# Reshaping a nanobody against the protease Prp

The starting design was a 116-residue nanobody modelled against the ribosomal processing cysteine protease Prp from a Bacillota bacterium.

Target: MIEIKVKRDNKGNPVNIEIQGHALFAPHGNDIVCAAVSVLTQTIIFALEDLVGLKLPVKMEEGYLLIAPPAKMGKEQEEKCHLLLETMLLGLEETAKAYPRYILFKD

Starting nanobody: QVQLQESGGGLVQAGGSLRLSCVASGRIALANVMVWFRQAPGKERKFVAAILFFFINYAESVKGRFTISRDNAKNTVHLQMNSLKPEDTAVYYCHSYNALTGEEYWGKGTQVTVSS

Co-folded model of the target and the binder:
Amino acid sequence: MIEIKVKRDNKGNPVNIEIQGHALFAPHGNDIVCAAVSVLTQTIIFALEDLVGLKLPVKMEEGYLLIAPPAKMGKEQEEKCHLLLETMLLGLEETAKAYPRYILFKD
Amino acid sequence: QVQLQESGGGLVQAGGSLRLSCVASGRIALANVMVWFRQAPGKERKFVAAILFFFINYAESVKGRFTISRDNAKNTVHLQMNSLKPEDTAVYYCHSYNALTGEEYWGKGTQVTVSS
Repeated sequence: MIEIKVKRDNKGNPVNIEIQGHALFAPHGNDIVCAAVSVLTQTIIFALEDLVGLKLPVKMEEGYLLIAPPAKMGKEQEEKCHLLLETMLLGLEETAKAYPRYILFKD
Repeated sequence: QVQLQESGGGLVQAGGSLRLSCVASGRIALANVMVWFRQAPGKERKFVAAILFFFINYAESVKGRFTISRDNAKNTVHLQMNSLKPEDTAVYYCHSYNALTGEEYWGKGTQVTVSS
């Protein structure tokens, strides 16, 4: 089971995105869900760093990923960051609809 | 086309440590699971550890002793092996498979020998 927890500020912007769980095993099935989550999250991290110029403080441990926007951003960077994080969450939500036994949004 | 090359094997006394490396010579997709397997003489190849981004899994026999990690900048996967036992003696294989397509690659293996 992969669990996703999103904290939002009073404007509705994501300020803390936690993803945790594990599903890598042989044989197949759960690897597809882990692959989908991995591609979505890594792509957005790359986009923030390479396309927006933001150095994200990403905390990563075994089966745990925390994504939070930087405390200080330019106005244009902030808008792009929020859009990319909402895009990531949209993709994760659609993946959860396709695999409801494997992904759970909390809170 | 991806080629995988293992290194870091050798002879070590029980209780010692070794660090295995696997360098990929081509592009590894974000959906590729990187895996270590091992094969002792006369036995079947067995799962050791796997990594896909922050998702990690270990065989029960190596939990707490082995650590898998990935260096994307160097296109390299590592296996840190601590508290080695004679039972860990095997050829260790680096393996990569794409979780979406099933495309897979194998390294040629590196020998690890743990003497008592």

Numbering runs sequentially along each chain, not by an antibody scheme. All structures and outcomes here were computed, and none was tested experimentally.

CDR2 made most of the contact. Its Leu52, Phe53 and Phe55 lay against the target helix running through Cys34, Ser38 and Gln42, while Phe54 reached the target's Met60 and Leu65 and shared a backbone hydrogen bond with Gly63. CDR1 met the same helix, and CDR3 touched its beginning at Asp31. Each mutant was compared with the template, the best design up to that point.

## 1. p.Leu30Phe and p.Leu100Phe

Leu30 in CDR1 rested on the target's Gln42 and Phe46, while Leu100 in CDR3 only grazed Ile32 and Ala35. The mutant was predicted to bind better and became the template. Phe30 added target Val39 and a backbone hydrogen bond to Ser38, and Phe100 settled onto Ile32, Ala35 and Val39. The rings probably covered the helix's nonpolar face more fully, though neither was tested alone.

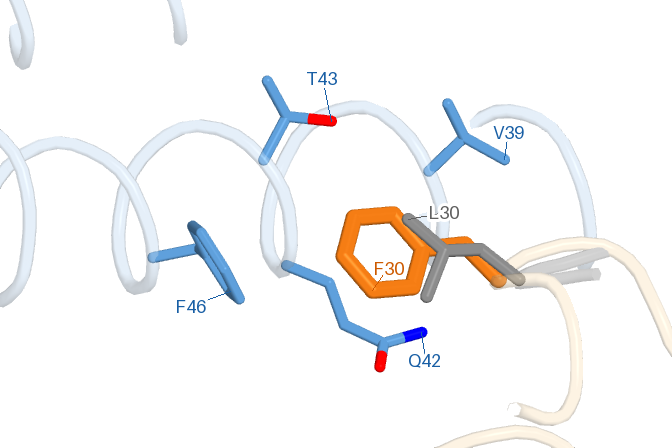
The p.Leu30Phe swap by target Val39, Gln42 and Phe46, with the old side chain gray, the new one orange and the target blue. These views use one predicted model apiece and draw its polar contacts as dashes; the discussion ignores those that don't recur across predictions.

## 2. p.Leu52Met and p.Phe55Trp

Leu52 touched the target's Cys34, Ala35 and Ser38; Phe55 touched Ile2, Phe25, Cys34 and Val37. Predicted binding was essentially unchanged, so the template stayed. Met52 kept the same partners, while Trp55 reached further and hydrogen-bonded to the target's Cys34 backbone. Those extra contacts brought no evident gain.

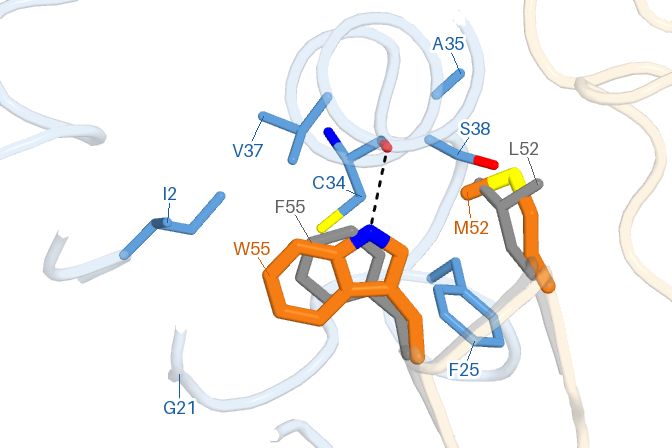
The p.Phe55Trp and p.Leu52Met swaps near target Ile2, Cys34 and Ser38.

## 3. p.Phe55Trp and p.Tyr58Gly

Phe55, beside target Cys34 and Val37, was replaced along with Tyr58, which brushed Glu62. The pair was computed to be neutral and was not kept. Trp55 now bonded to the target's Gly21 backbone, and Gly58 made no lasting contact. Apparently either aromatic ring suited position 55.

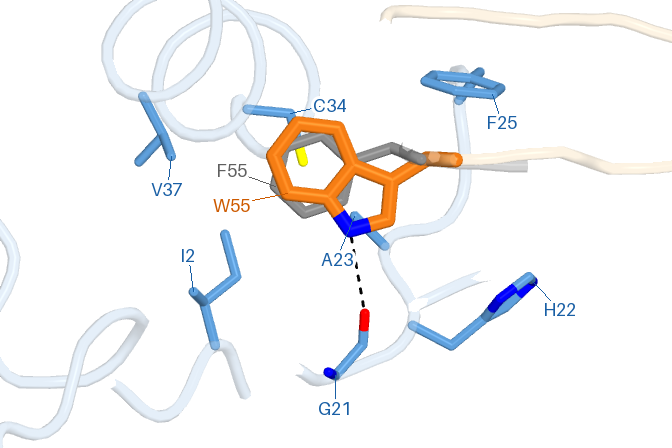
The p.Phe55Trp swap among target Gly21, His22 and Val37.

## 4. p.Phe30Asn, p.Phe54Ile and p.Tyr97His

Phe30 covered the target's Phe46, Phe54 reached Ile19, and Tyr97 touched His28 and hydrogen-bonded to Asp31. This mutant underperformed in silico. The hydrogen bonds survived, but the smaller side chains let go of Phe46, Ile19 and His28, suggesting that packing mattered beyond those bonds.

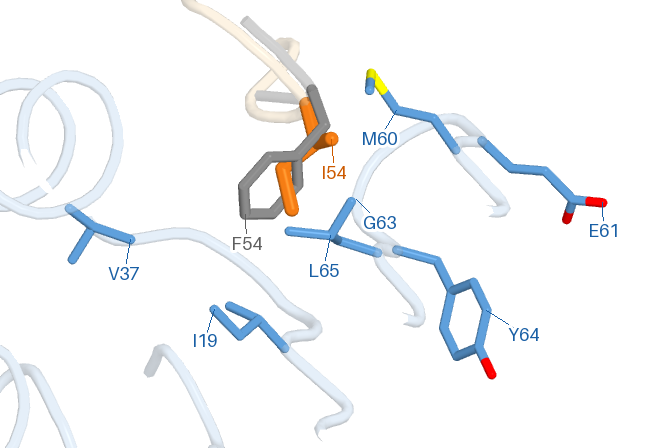
The p.Phe54Ile swap near target Ile19, Met60 and Leu65.

## 5. p.Phe55Asn and p.Tyr97Asp

Phe55 lay against the target's Ile2, Cys34 and Val37, and Tyr97 bonded to Asp31. The swaps were computed to be strongly unfavorable. Asn55 traded its packing for a hydrogen bond to target His22, and Asp97 touched only Gly29. Uncovering nonpolar surface and putting an acid near Asp31 could both have hurt.

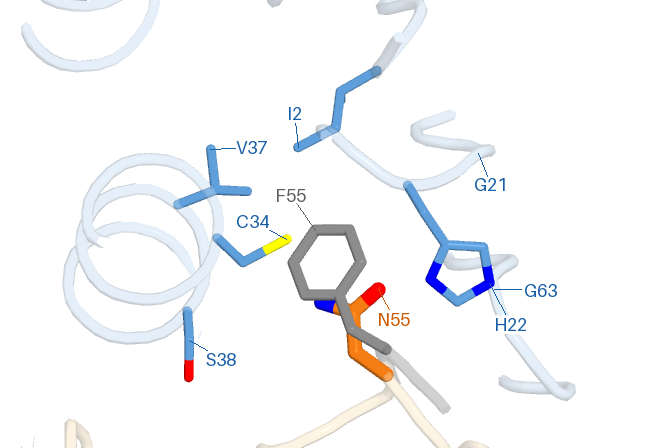
The p.Phe55Asn swap near target His22, Cys34 and Val37.

## 6. p.Phe30Met and p.Ala99Gly

Phe30 lay across the target's Val39, Gln42 and Phe46, and Ala99 sat on Asp31. The mutant performed about like the template in silico and was set aside. Met30 preserved the ring's contacts, while Gly99 barely reached the helix. A flexible hydrophobic chain seemed an adequate substitute at 30.

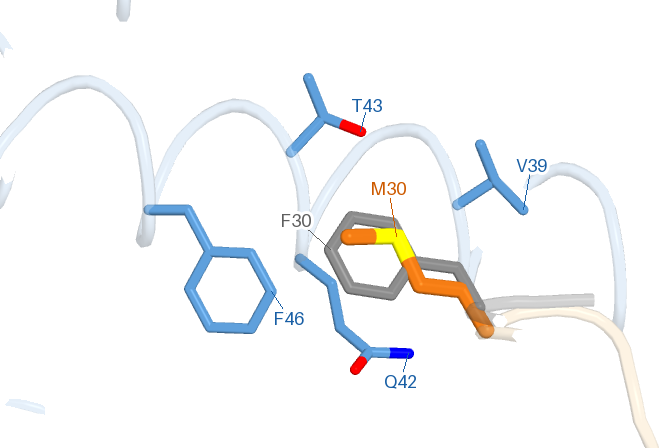
The p.Phe30Met swap beside target Val39, Gln42 and Phe46.

## 7. p.Ala31Gly and p.Leu52Ile

The binder's Ala31 skimmed target Ala35 and Val39, while Leu52 packed against Cys34, Ala35 and Ser38. Predicted binding was worse. Ile52 lost target Cys34, and Phe30 lost its bond to Ser38. Isoleucine's branching near the backbone may have fitted poorly, or glycine may have loosened CDR1.

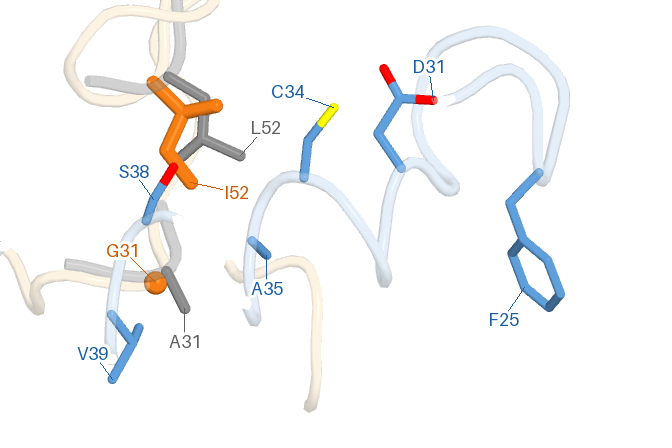
The p.Leu52Ile and p.Ala31Gly swaps along target Cys34, Ala35 and Ser38.

## 8. p.Phe30Glu, p.Ala31Leu and p.Phe54Tyr

Phe30 and Ala31 faced the target helix around Val39, and Phe54 nestled among Ile19, Met60 and Leu65. The mutant underperformed badly in silico. It could not be placed reliably on the target, so no contacts explained the loss. A charge or hydroxyl against nonpolar surface was a plausible cause, as was crowding at 31.

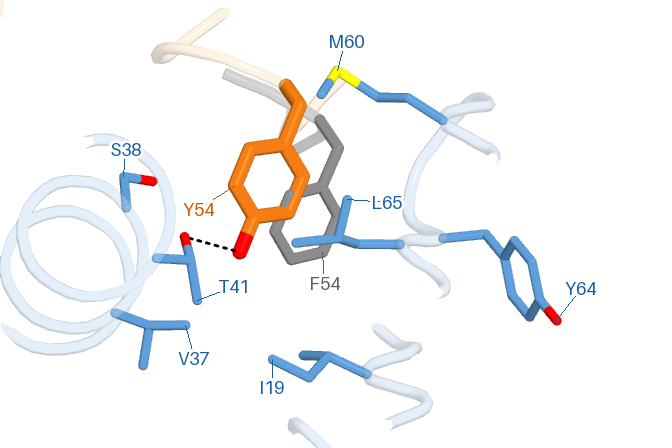
The p.Phe54Tyr swap with target Ile19, Met60 and Leu65.

## 9. p.Ile56Thr and p.Ala99Phe

Ile56 leaned on the target's Glu62, and Ala99 on Asp31. The mutant was predicted to bind much worse. Thr56 kept its contact and Phe99 added target Ile32 and Ala35, but the bonds from Phe30 to Ser38 and Tyr97 to Asp31 disappeared. The bulky ring may have pushed the binder off the helix.

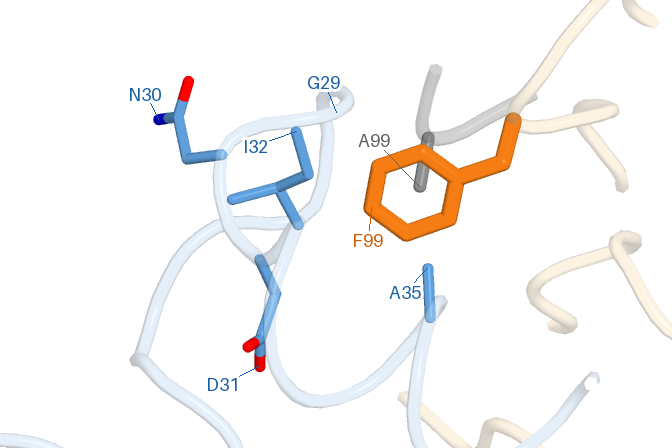
The p.Ala99Phe swap against target Asp31, Ile32 and Ala35.

## 10. p.Ala50Leu and p.Ile56Val

Ala50 touched the target's Phe25, and Ile56 its Glu62. The pair was computed to be favorable, and both entered the template. Val56 kept its partner, while Leu50 added target Pro27, as did the framework's Phe37 and Phe47. A small hydrophobic cluster around that proline may have helped.

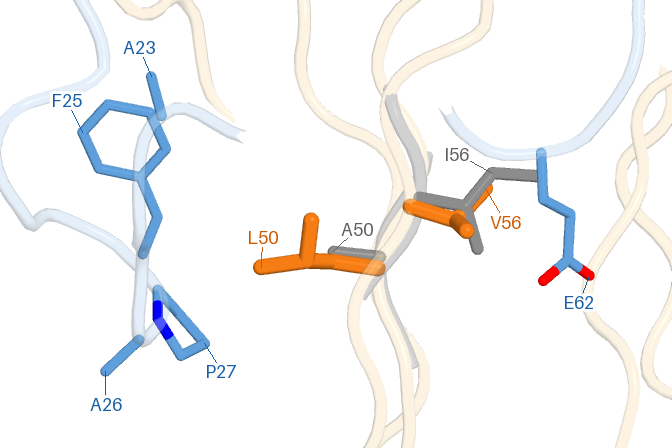
The p.Ala50Leu and p.Ile56Val swaps near target Phe25, Pro27 and Glu62.

## 11. p.Val56Arg and p.Phe100Leu

Val56 contacted the target's Glu62, while Phe100 spanned Ile32, Ala35 and Val39. Predicted binding fell sharply. Arg56 touched Glu62 without forming a salt bridge, Tyr58 lost its hydrogen bond to that glutamate, and Leu100 fell short of target Val39. Either disturbance could have been responsible.

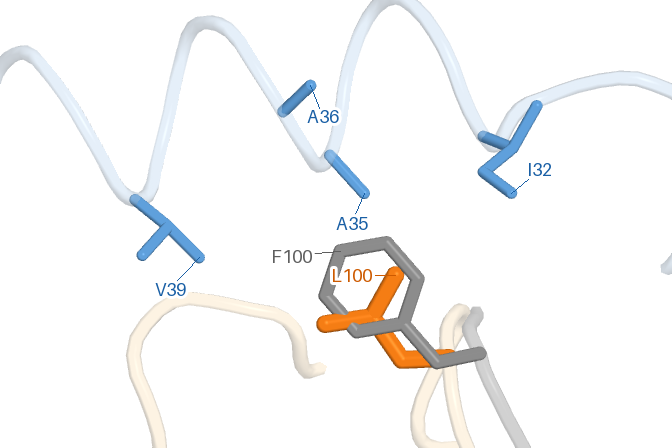
The p.Phe100Leu swap by target Ile32, Ala35 and Val39.

## 12. p.Tyr58Arg and p.Phe100Val

Tyr58 hydrogen-bonded to the target's Glu62, and Phe100 covered the helix around Ala35. In silico, this mutant underperformed the template. Arg58 formed a salt bridge with Glu62, but Val100 scarcely touched Ala35. The charge pair probably could not repay the lost packing.

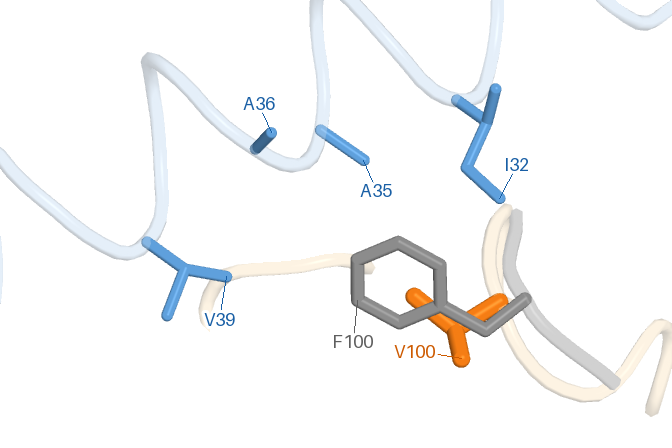
The p.Phe100Val swap by target Ile32, Ala35 and Val39.

## 13. p.Leu50Tyr and p.Phe54Ser

Leu50 lay on the target's Phe25 and Pro27, and Phe54 on Ile19, Met60, Tyr64 and Leu65. The combination was computed to be highly unfavorable. Tyr50 shifted to target His22 and His28. Ser54 retained the Gly63 backbone bond but packed only against Met60, probably leaving a hydrophobic site largely empty.

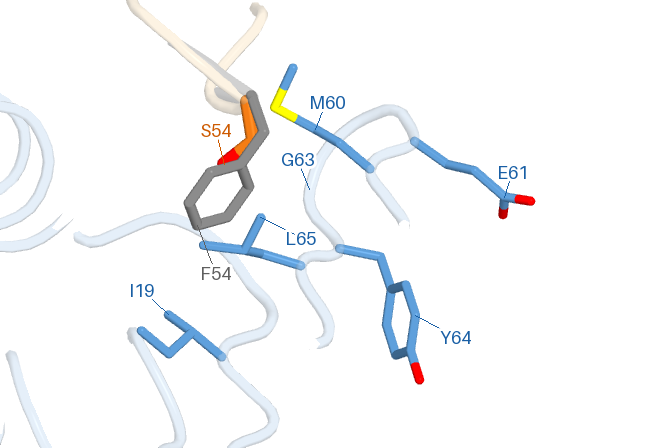
The p.Phe54Ser swap near target Met60, Gly63 and Leu65.

## 14. p.Phe55Gln and p.Tyr97Leu

Phe55 touched the target's Ile2, Cys34 and Val37, while Tyr97 hydrogen-bonded to His28 and Asp31. Much worse binding was predicted. Gln55 held only Cys34, Leu97 lost both bonds, and the cluster around target Pro27 dissolved. An amide again seemed a poor replacement for the ring at 55, although Tyr97 had changed on both occasions.

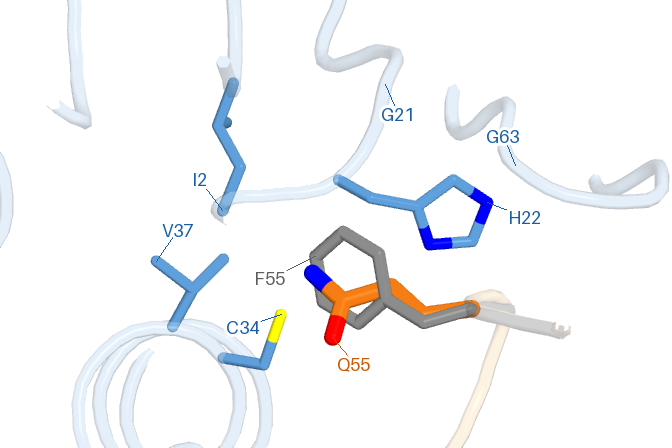
The p.Phe55Gln swap near target Ile2, Cys34 and Val37.

## 15. p.Leu50Gln and p.Ala99Leu

Leu50 packed against the target's Phe25 and Pro27, and Ala99 against Asp31. The swaps were computed to be unfavorable. Leu99 gained target Ala35 as Leu52 lost it, and Gln50 only brushed Phe25. Polarity at 50 or bulk at 99 may have been the cost.

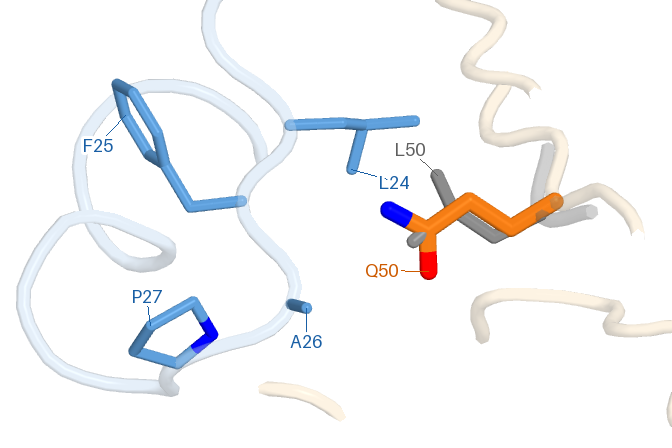
The p.Leu50Gln swap beside target Phe25 and Pro27.

## 16. p.Phe30Trp and p.Glu104Leu

Phe30 spanned the target helix from Ser38 to Phe46, whereas Glu104 only grazed His28. This mutant was predicted to bind worse. Leu104 remained peripheral, and Trp30 bonded to target Gln42 but gave up Val39 and the Ser38 bond. The indole was perhaps too large to sit as phenylalanine had.

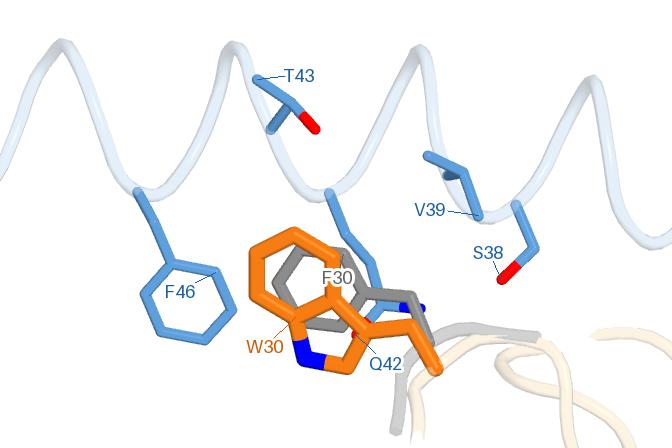
The p.Phe30Trp swap along target Ser38, Val39 and Gln42.

## 17. p.Val56Ile, p.His95Ile and p.Phe100Leu

Val56 touched the target's Glu62, His95 hydrogen-bonded to His28, and Phe100 covered Ile32, Ala35 and Val39. The mutant underperformed in silico. Ile56 kept its contact, but Ile95 disengaged, Leu100 held only Ala35, and the packing on target Pro27 vanished. Thinner coverage of both helix and loop was the likely reason.

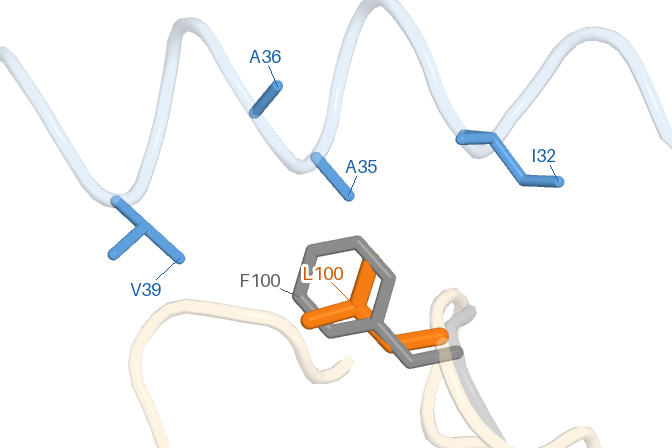
The p.Phe100Leu swap facing target Ile32, Ala35 and Val39.

## 18. p.Leu50Ala, p.Asn57Asp and p.Ala99Pro

Leu50 touched the target's Phe25 and Pro27, Asn57 bonded to the Phe25 backbone, and Ala99 rested on Asp31. The mutant outperformed the template in silico and replaced it. Asp57 bonded to the backbone of both target Leu24 and Phe25, and Pro99 added Ile32 and Ala35. The Pro27 cluster went, but Phe47 and Tyr97 joined Ala50 on Phe25. A carboxylate suits backbone NH groups and proline may have stiffened CDR3, though no swap could be credited alone.

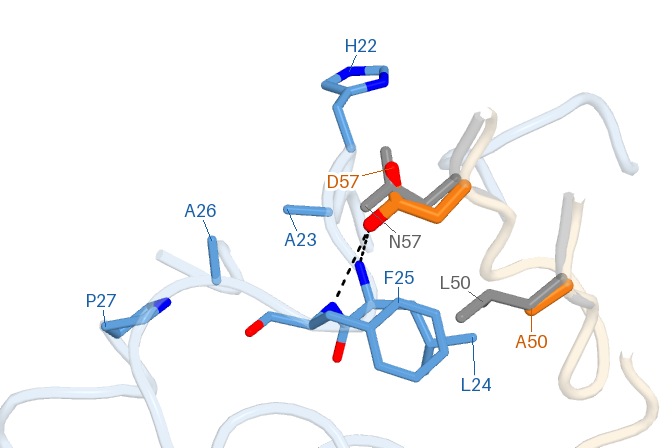
The p.Asn57Asp and p.Leu50Ala swaps beside target Leu24, Phe25 and Pro27.

## 19. p.Phe30Tyr and p.Asp57Tyr

Phe30 lay on the target's Val39, Gln42, Thr43 and Phe46, while Asp57 held Leu24 and Phe25. The mutant was predicted to bind far worse. Tyr30 kept its packing and bonded to Gln42 and Thr43 instead of Ser38. Tyr57 found no stable partner, and Phe47, Ala50 and Leu52 also released the target loop, suggesting that Asp57 had anchored it.

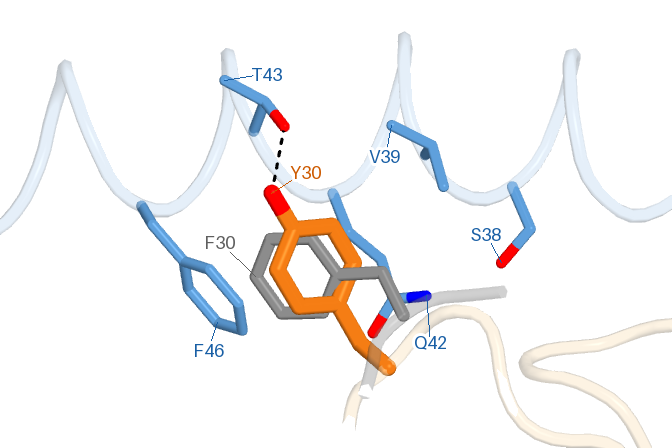
The p.Phe30Tyr swap near target Gln42, Thr43 and Phe46.

## What Prp wanted from a binder

The best design was mutant 18, carrying p.Leu30Phe, p.Ile56Val, p.Asn57Asp, p.Ala99Pro and p.Leu100Phe. It was predicted to bind far better than the start, with a confidently modelled interface.

Final nanobody: QVQLQESGGGLVQAGGSLRLSCVASGRIAFANVMVWFRQAPGKERKFVAAILFFFVDYAESVKGRFTISRDNAKNTVHLQMNSLKPEDTAVYYCHSYNPFTGEEYWGKGTQVTVSS

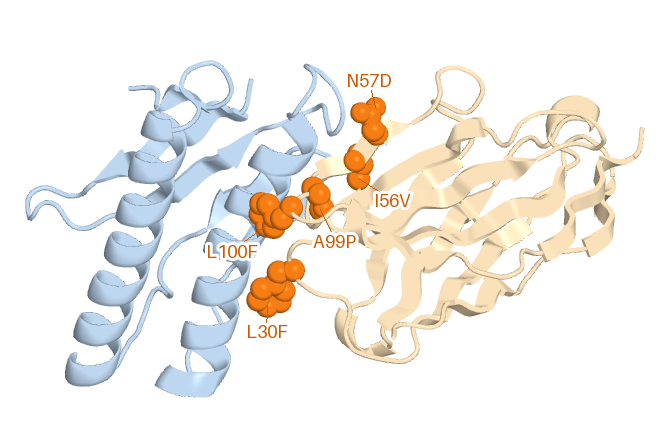
The final complex, with the target pale blue, the binder pale orange and side chains that differ from the start as orange spheres.

The predictions favored a hydrophobic core in CDR2: Leu52 and Phe53 on the target helix, Phe54 against Ile19, Met60 and Leu65, and an aromatic at 55 against Cys34 and Val37. Phe53 was never varied. Flanking this core, they favored phenylalanine at binder positions 30 and 100 to cover the helix, with methionine tolerated at 30.

At the edges, they favored Asp57 on the target's Leu24 and Phe25 backbone, Tyr97 bonded to Asp31, and Val56 and Tyr58 beside Glu62. Position 50 accepted alanine or leucine, depending on its neighbors, and 99 suited a compact residue such as proline.

The changes to avoid were polar side chains at 30, 50, 54 or 55, shrinking 100, and bulk at 57 or 99. Because swaps always came in groups, these preferences remained inferences, but a new hydrogen bond or salt bridge did not appear to make up for lost hydrophobic packing.